# Editing a minibinder against an Enterobacteriaceae oxidoreductase

The target is an oxidoreductase from Enterobacteriaceae.

Target sequence: MSQVLLTGATGLVGGHLLRLLQNEPRISTIAAPTRRPLAPAEGVFNPHDPQLTDALAQVVDPVDIVFCCLGTTRREAGSKEAFVHADYTLVVDTALTGKRLGAQHMLVVSAMGANAHSPFFYNRVKGEMEAALIEQDWPRLTIARPSMLSGEREKKAGQ

Starting binder: DDDDDDDDDTLELYNKLSFPFEKVKKKSDFIKALVEALIIVAFDDDPPSKFIFKSKNYKFEIYKK

The predicted pose of the binder on its target:
């Protein structure tokens, strides 16, 4: 039975992931720190604080697996600094929290085009985030790079 | 059911999904496929080094380091 740390549970991808994790018989507990509270759920510990780092600090029990779904939507960034905070800094903080608590597997949602050498700012930040996680020398590191969601294109094209 | 035209070693993981990824048309189906793949990889002791899901409108890559 595995203990899970999940960040990004209020986002599109993280919310779907949380629902599946709650029905996964191989998981005993889920720590899901967030900036805003989640609906109460059995087996889910949801410390919440407007500063996610302070919510993360409340996770003190052992962790086996880390899922990080932070920064999966560009719409929430209001500036380059906010983007770096959400898509780099908080991702690294999530990983360090899980690693300190004994986690052996880090799974992160990045983005297609992530490249630390990219001239394009968003691709470069995502690539630098991936490089930072690689430098942490995880026993297992899994990186997922989704493409742009077609729902965004369809809505924009229809307006 | 023997419709595997790909030579990619990642097809085995693809076949563990609850629906064929190539027929994904809705954003919600894409997200479900992505999160299902994450859970499969999280509990697979020896996943492929790289895994590519591709459909008409959606793509994701999953790889281990």
């Amino acid at each position: 039975m595995s203990q899970v740390l999940l960040t990004g549970a209020t986002g599109l991808v993280g919310g779907h992931l949380l629902r599946l994790l709650q029905n996964e018989p191989r998981i005993s507990t889920i720590a899901a720190p967030t900036r805003r509270p989640l609906a109460p759920a059995e087996g889910v510990f949801n410390p919440h604080d407007p500063q996610l780092t302070d919510a993360l600090a409340q996770v003190v029990d052992p962790v086996d697996i880390v899922f990080c779904c932070l920064g999966t939507t560009r719409r929430e960034a209001g500036s380059k600094e906010a983007f770096v905070h959400a898509d780099y800094t908080l991702v690294v903080d999530t990983a360090l929290t899980g690693k300190r608590l004994g986690a052996q597997h880090m799974l992160v949602v990045s983005a297609m085009g992530a490249n630390a050498h990219s001239p394009f700012f968003y691709n470069r930040v995502k690539g630098e985030m991936e490089a930072a996680l690689i430098e942490q020398d995880w026993p297992r590191l899994t990186i997922a790079r989704p493409s742009m969601l077609s729902g965004e294109r369809e809505k924009k094209a229809g307006q | 059911d023997d419709d595997d035209d790909d030579d990619d070693d990642t097809l085995e993981l693809y076949n563990k999904l609850s629906f064929p990824f190539e027929k994904v048309k809705k954003k919600s189906d894409f997200i479900k496929a992505l999160v299902e793949a994450l859970i499969i990889v999280a509990f697979d002791d020896d996943p492929p080094s790289k895994f590519i899901f591709k459909s008409k409108n959606y793509k994701f890559e999953i790889y281990k380091k």

Every structure and outcome here comes from a model's prediction, and none has been measured in an experiment.

## 1. K59S+E61N

We begin with K59S+E61N, and predicted affinity is essentially unchanged. Both positions lie on the binder's second strand. S59 gives up the lysine's packing on target M112, while N61 picks up that contact but loses the salt bridge to target R145. The backbone hydrogen bonds to target S147 and R145 survive, suggesting that strand pairing matters more here than the charges. We keep the starting binder as the parent sequence.

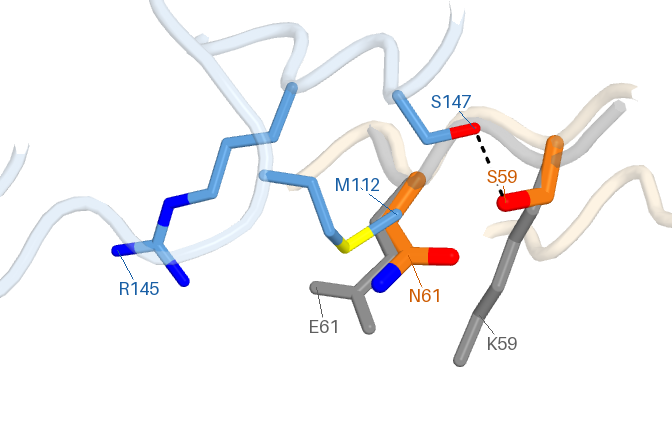
K59S+E61N beside target M112, R145 and S147, with old side chains in gray, new ones in orange and target residues in blue. Only one of the repeated predictions is pictured each time, with dashes for its possible hydrogen bonds; the discussion ignores those that don't recur across predictions.

## 2. F30L+V35L+D44F

With F30L+V35L+D44F, computed binding goes down. On the binder's second helix, F30 rests against target P146 and L149, whereas L30 only grazes target S147. L35 keeps target H16 and L17 but trades L20 for V13. In the following loop, F44 retains the backbone hydrogen bond to target R140. Losing the aromatic ring's packing is a plausible cost, though these edits cannot be separated.

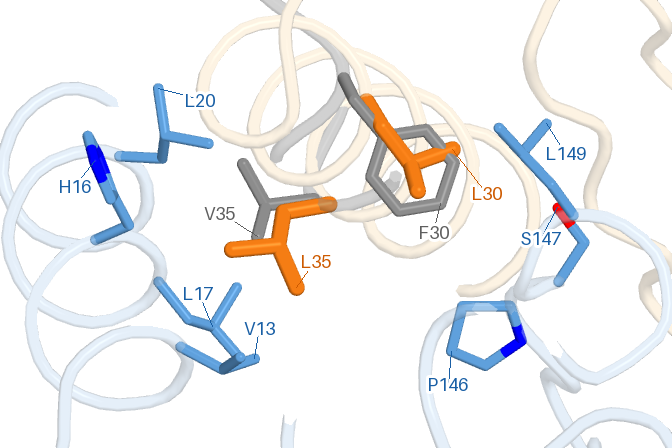
V35L and F30L with target V13, H16, L17, L20, P146, S147 and L149.

## 3. K27H+L38A

The mutant K27H+L38A ranks lower than the parent sequence. Both edits are on the second helix, where H27 largely loses the lysine's contact with target L12. L38 lightly brushes target F67, L107, V109 and A144, while A38 packs only against L107. Binder V41 and A42 also lose packing, so the leucine may fill this hydrophobic space more usefully than its light contacts suggest.

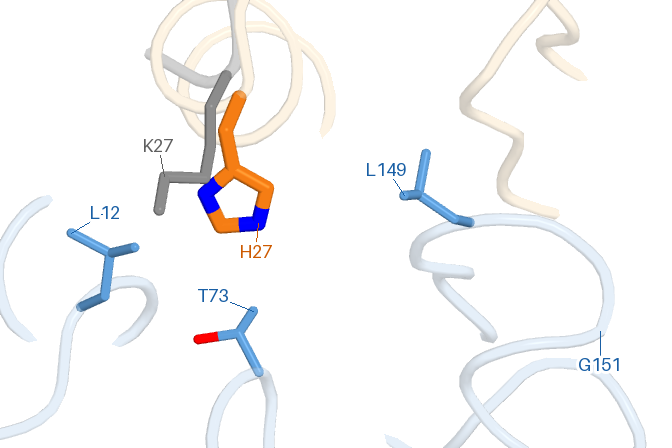
K27H with target L12, T73, L149 and G151.

## 4. Y58Q+F60Q

Predicted affinity falls for Y58Q+F60Q. In the parent sequence, loop residue Y58 lies against target L149, and strand residue F60 against target P146. Q58 finds no lasting partner, and Q60 contacts target M112 instead. The binder shifts, losing the backbone pairing between its K59 and target S147. The rings probably help seat this end of the strand on a nonpolar surface that suits glutamine poorly.

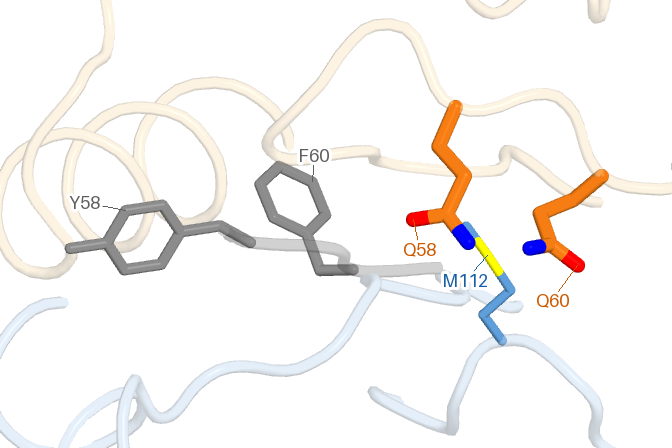
Y58Q+F60Q near target M112, with the old binder laid onto the new pose.

## 5. I31Y+L34Y

Next comes I31Y+L34Y, and computed binding goes down. On the helix, Y31 keeps target L12 and exchanges H16 for V13. Y34 keeps target V13 and P146 and also reaches V109. Elsewhere, binder K27 and V35 lose packing, and K59 loses a hydrogen bond to target S147. One reading is that these bulky rings unsettle their neighbors' fit.

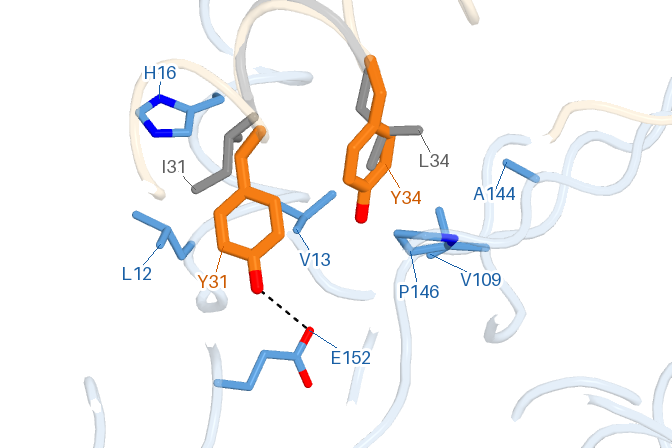
I31Y+L34Y among target L12, V13, H16, V109, A144, P146 and E152.

## 6. P47K+K65F

For P47K+K65F, predicted affinity rises. Loop residue P47 only skims target R140, and K47 has no steady contact. At the binder's C-terminus, F65 keeps the lysine's packing on target I134 and L141 and its backbone bond to L141, and adds target I143. A phenyl ring suits that hydrophobic patch, although the gain belongs to the pair of edits. This mutant becomes the parent sequence.

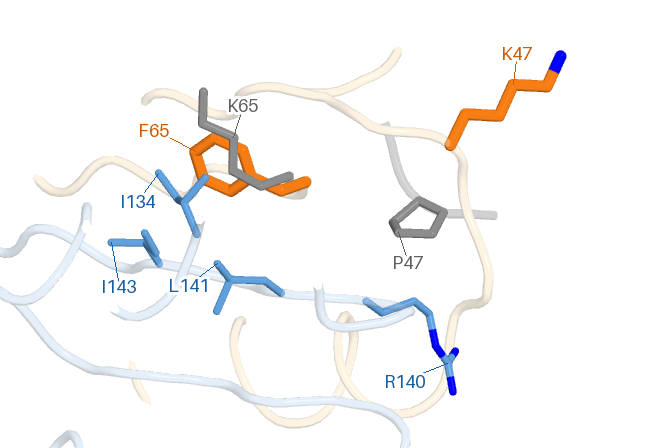
K65F and P47K with target I134, R140, L141 and I143.

## 7. I31W+I62F

With I31W+I62F, predicted affinity decreases sharply. In the current parent sequence, I31 sits against target L12, V13 and H16. W31 swaps H16 for P146, and nearby binder L34 loses target V13. On the strand, F62 keeps target A144 and adds T142. New contacts also form with target L149, so the contacts alone don't explain so large a drop. Crowding by the larger rings is one possibility.

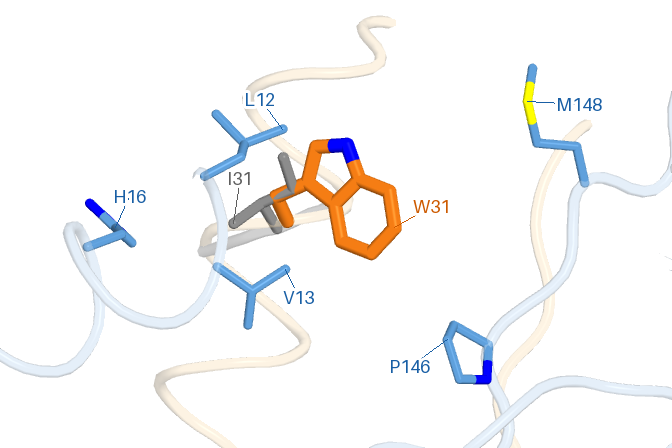
I31W with target L12, V13, H16, P146 and M148.

## 8. S28E+I31Q+Y63I

S28E+I31Q+Y63I ranks about level with the parent sequence, which we keep. On the helix, E28 just reaches target H16, where serine had no steady contact, and Q31 retains only target V13. On the strand, I63 loses the tyrosine's hydrogen bond to target R145 but still packs against it and pairs with the backbone of target I143. The edits may each be mild, or their effects may cancel.

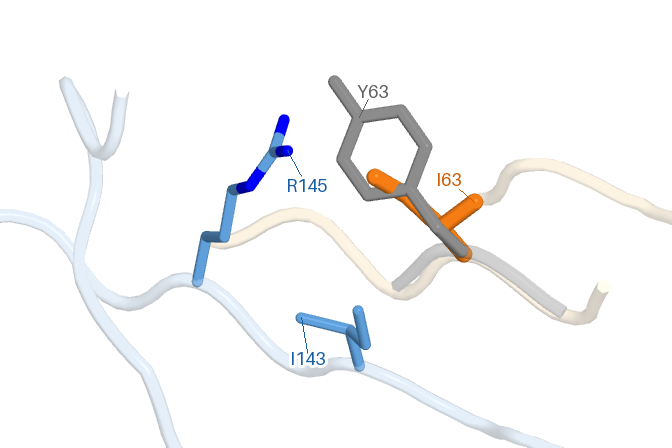
Y63I beside target I143 and R145.

## 9. F30Y+A42I+F65V

Computed binding goes down with F30Y+A42I+F65V. Y30 leaves target P146 and M148 for L149 and a hydrogen bond to the backbone of target S147. Near the helix's end, I42 still packs on target I65, F67 and L107, but a backbone hydrogen bond to target H105 gives way to packing. Binder V65 keeps the phenylalanine's partners. That points tentatively to the helix edits, with position 42 perhaps short of room.

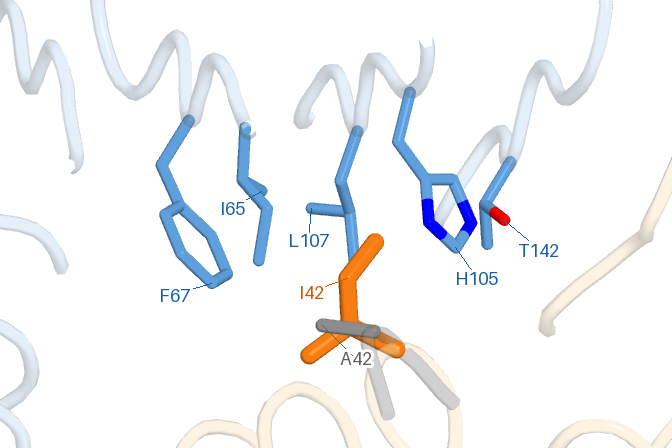
A42I among target I65, F67, H105, L107 and T142.

## 10. I31Q+D45K

The mutant I31Q+D45K ranks lower. Q31 again loses target L12 and H16, while loop position 45 stays at the fringe of target R140 with either side chain. Lost hydrophobic packing could be responsible, as could a positive charge placed near arginine. Since I31Q also appears in the neutral mutant 8, we cannot blame it alone.

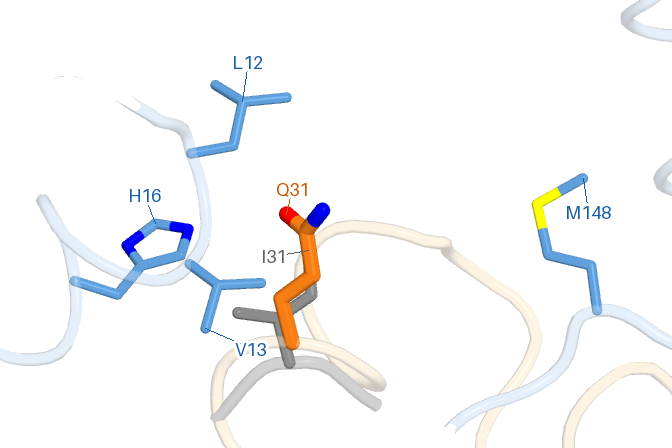
I31Q with target L12, V13, H16 and M148.

## 11. V35A+D44S+Y63I

With V35A+D44S+Y63I, predicted affinity increases. A35 keeps target H16 and L17 while releasing L20. S44 makes a backbone hydrogen bond to target R140, which D44 only grazes in the parent sequence, and binder D45 gains one too. I63 again keeps its strand pairing and its packing on target R145, without the tyrosine's hydrogen bond. Binder L38 now packs on target F67, and E61 on target R145. Perhaps the smaller alanine lets the helix settle, but no edit is isolated. All three are carried into the new parent sequence.

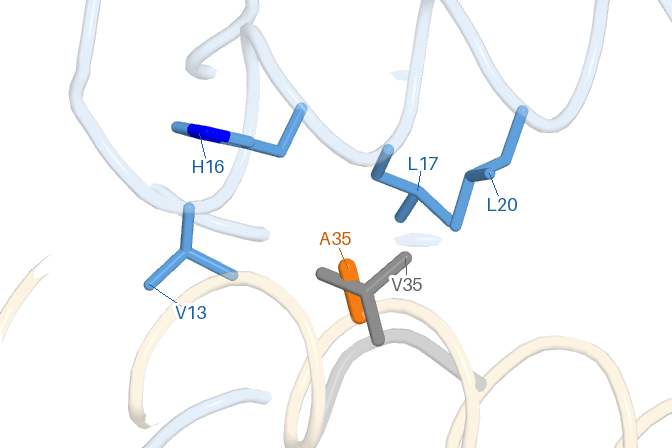
V35A facing target V13, H16, L17 and L20.

## 12. E36D+V41L+Y58G

Predicted affinity falls with E36D+V41L+Y58G. Helix position 36 remains marginal to target L20. L41 keeps target T142 but loses the valine's packing on target L107 and its backbone bond to R140. G58 gives up target L149, and binder K59 and I63 lose contacts along the strand. As in mutant 4, removing the tyrosine may loosen the strand, though V41L could also contribute.

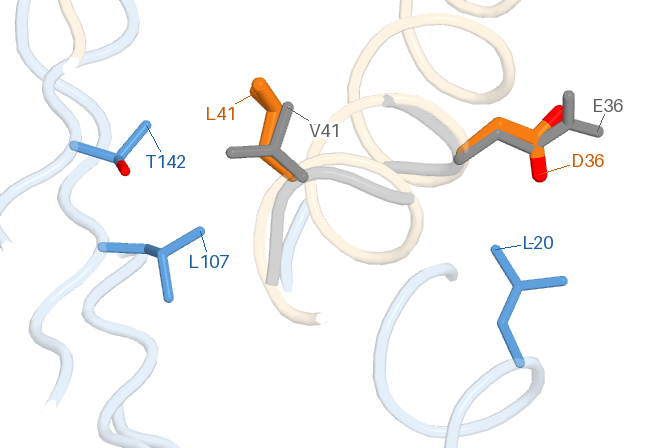
V41L and E36D with target L20, L107 and T142.

## 13. I52T+K64I

I52T+K64I leaves computed binding about where it was. Position 52, on the binder's first strand, has no steady target contact either way. On the second strand, I64 removes a positive charge near target R140 and lightly touches target L141 and T142. Relieving that repulsion might be expected to help, but binder D45 and E61 lose contacts too. The parent sequence stays.

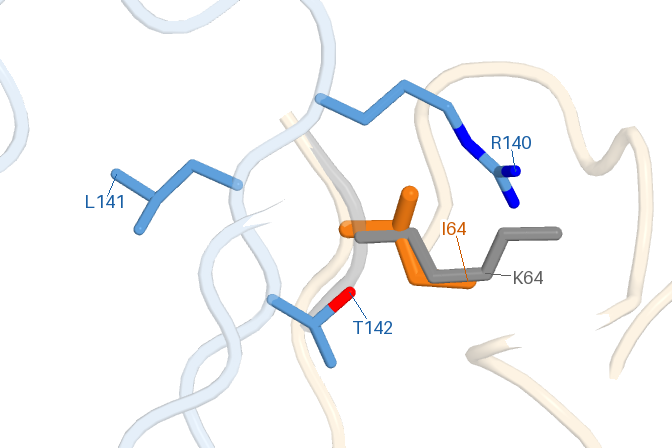
K64I near target R140, L141 and T142.

## 14. S44D+F65K

S44D+F65K restores two starting residues, and predicted affinity holds steady. D44 makes the same backbone bond to target R140 as serine. Binder K65 loses target I143 but keeps I134 and L141, presumably through its long aliphatic stem. Unless the effects cancel, neither S44 nor F65 is essential in this background, which cautions us against crediting them with the earlier gains. We keep the parent sequence.

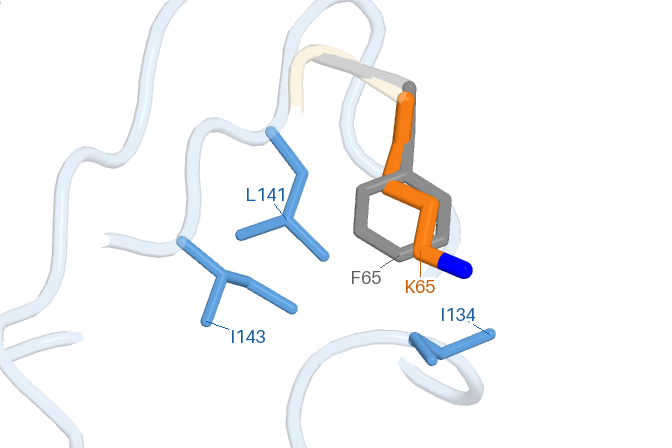
F65K beside target I134, L141 and I143.

## 15. I31V+I39W+I63Y

The mutant I31V+I39W+I63Y ranks far lower. V31 keeps the isoleucine's partners. On the same helix, I39 nestles against target L17, L20 and L21, whereas W39 retains only L20 and hydrogen-bonds to target E24. Y63 regains its hydrogen bond to target R145, while binder E61 loses its salt bridge there. Because earlier parent sequences carry Y63, the likeliest cause is tryptophan fitting poorly among the leucines.

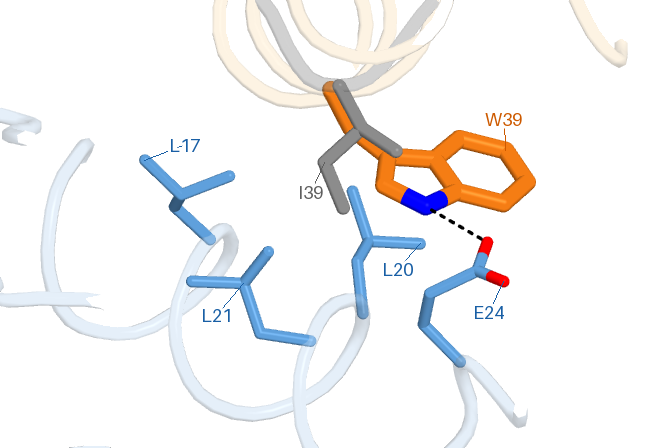
I39W with target L17, L20, L21 and E24.

## 16. V41I+A42V+F60N

For V41I+A42V+F60N, computed binding goes down. I41 keeps the backbone bond to target R140 but loses packing on target L107 and T142. V42 adds target H105 to the alanine's partners. N60 only brushes target P146, where phenylalanine packs, and neighboring binder K59 and E61 lose contacts. Extra bulk at the helix's end and loss of the strand's ring are both plausible costs.

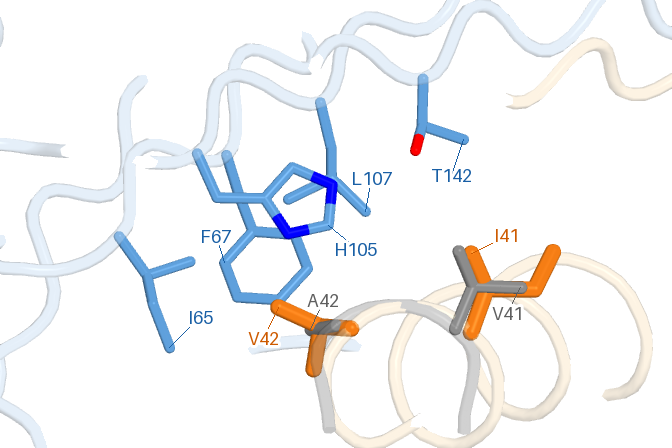
A42V and V41I among target I65, F67, H105, L107 and T142.

## What this target wants from a binder

The best design is mutant 11, which carries V35A+D44S+P47K+Y63I+K65F. It ranks far higher than the starting binder, and its predicted interface is confident.

Final binder: DDDDDDDDDTLELYNKLSFPFEKVKKKSDFIKALAEALIIVAFSDDKPSKFIFKSKNYKFEIIKF

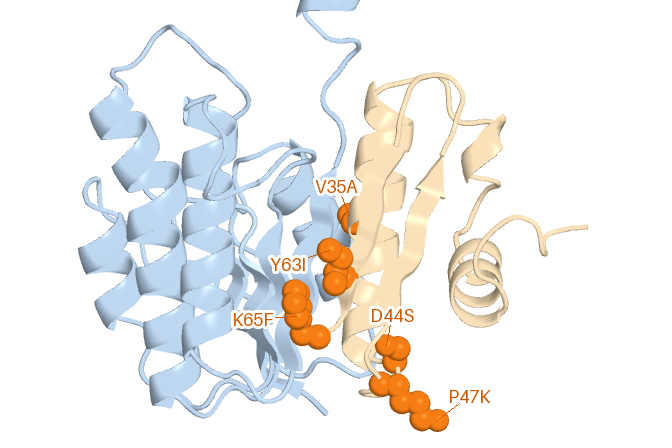
The whole final complex, with the target in pale blue, the binder in pale orange and side chains that differ from the start as orange spheres.

The predictions favor a hydrophobic helix face with modestly sized side chains. Binder I31, L34, A35 and I39 cover the target helix from L12 to L21. Binder L38, V41 and A42 sit on the target strands around F67 and L107. Binder F43, never edited, packs against target S2, E24, R26, I27 and I65.

They also favor a strand whose backbone pairs with the target, running from binder position 59 at target S147 to position 65 at target L141. Aromatic rings at binder positions 30, 58 and 60 appear to suit the surface around target P146 and L149. Position 63 accepts isoleucine, position 65 takes phenylalanine or lysine, and the strand's charges seem negotiable. At position 44, serine and aspartate both allow a backbone bond to target R140.

The predictions argue against large rings at binder positions 31, 34 and 39, bigger side chains at 41 and 42, and loss of the rings at 30, 58 and 60. Because every mutant combines edits, these preferences remain inferences.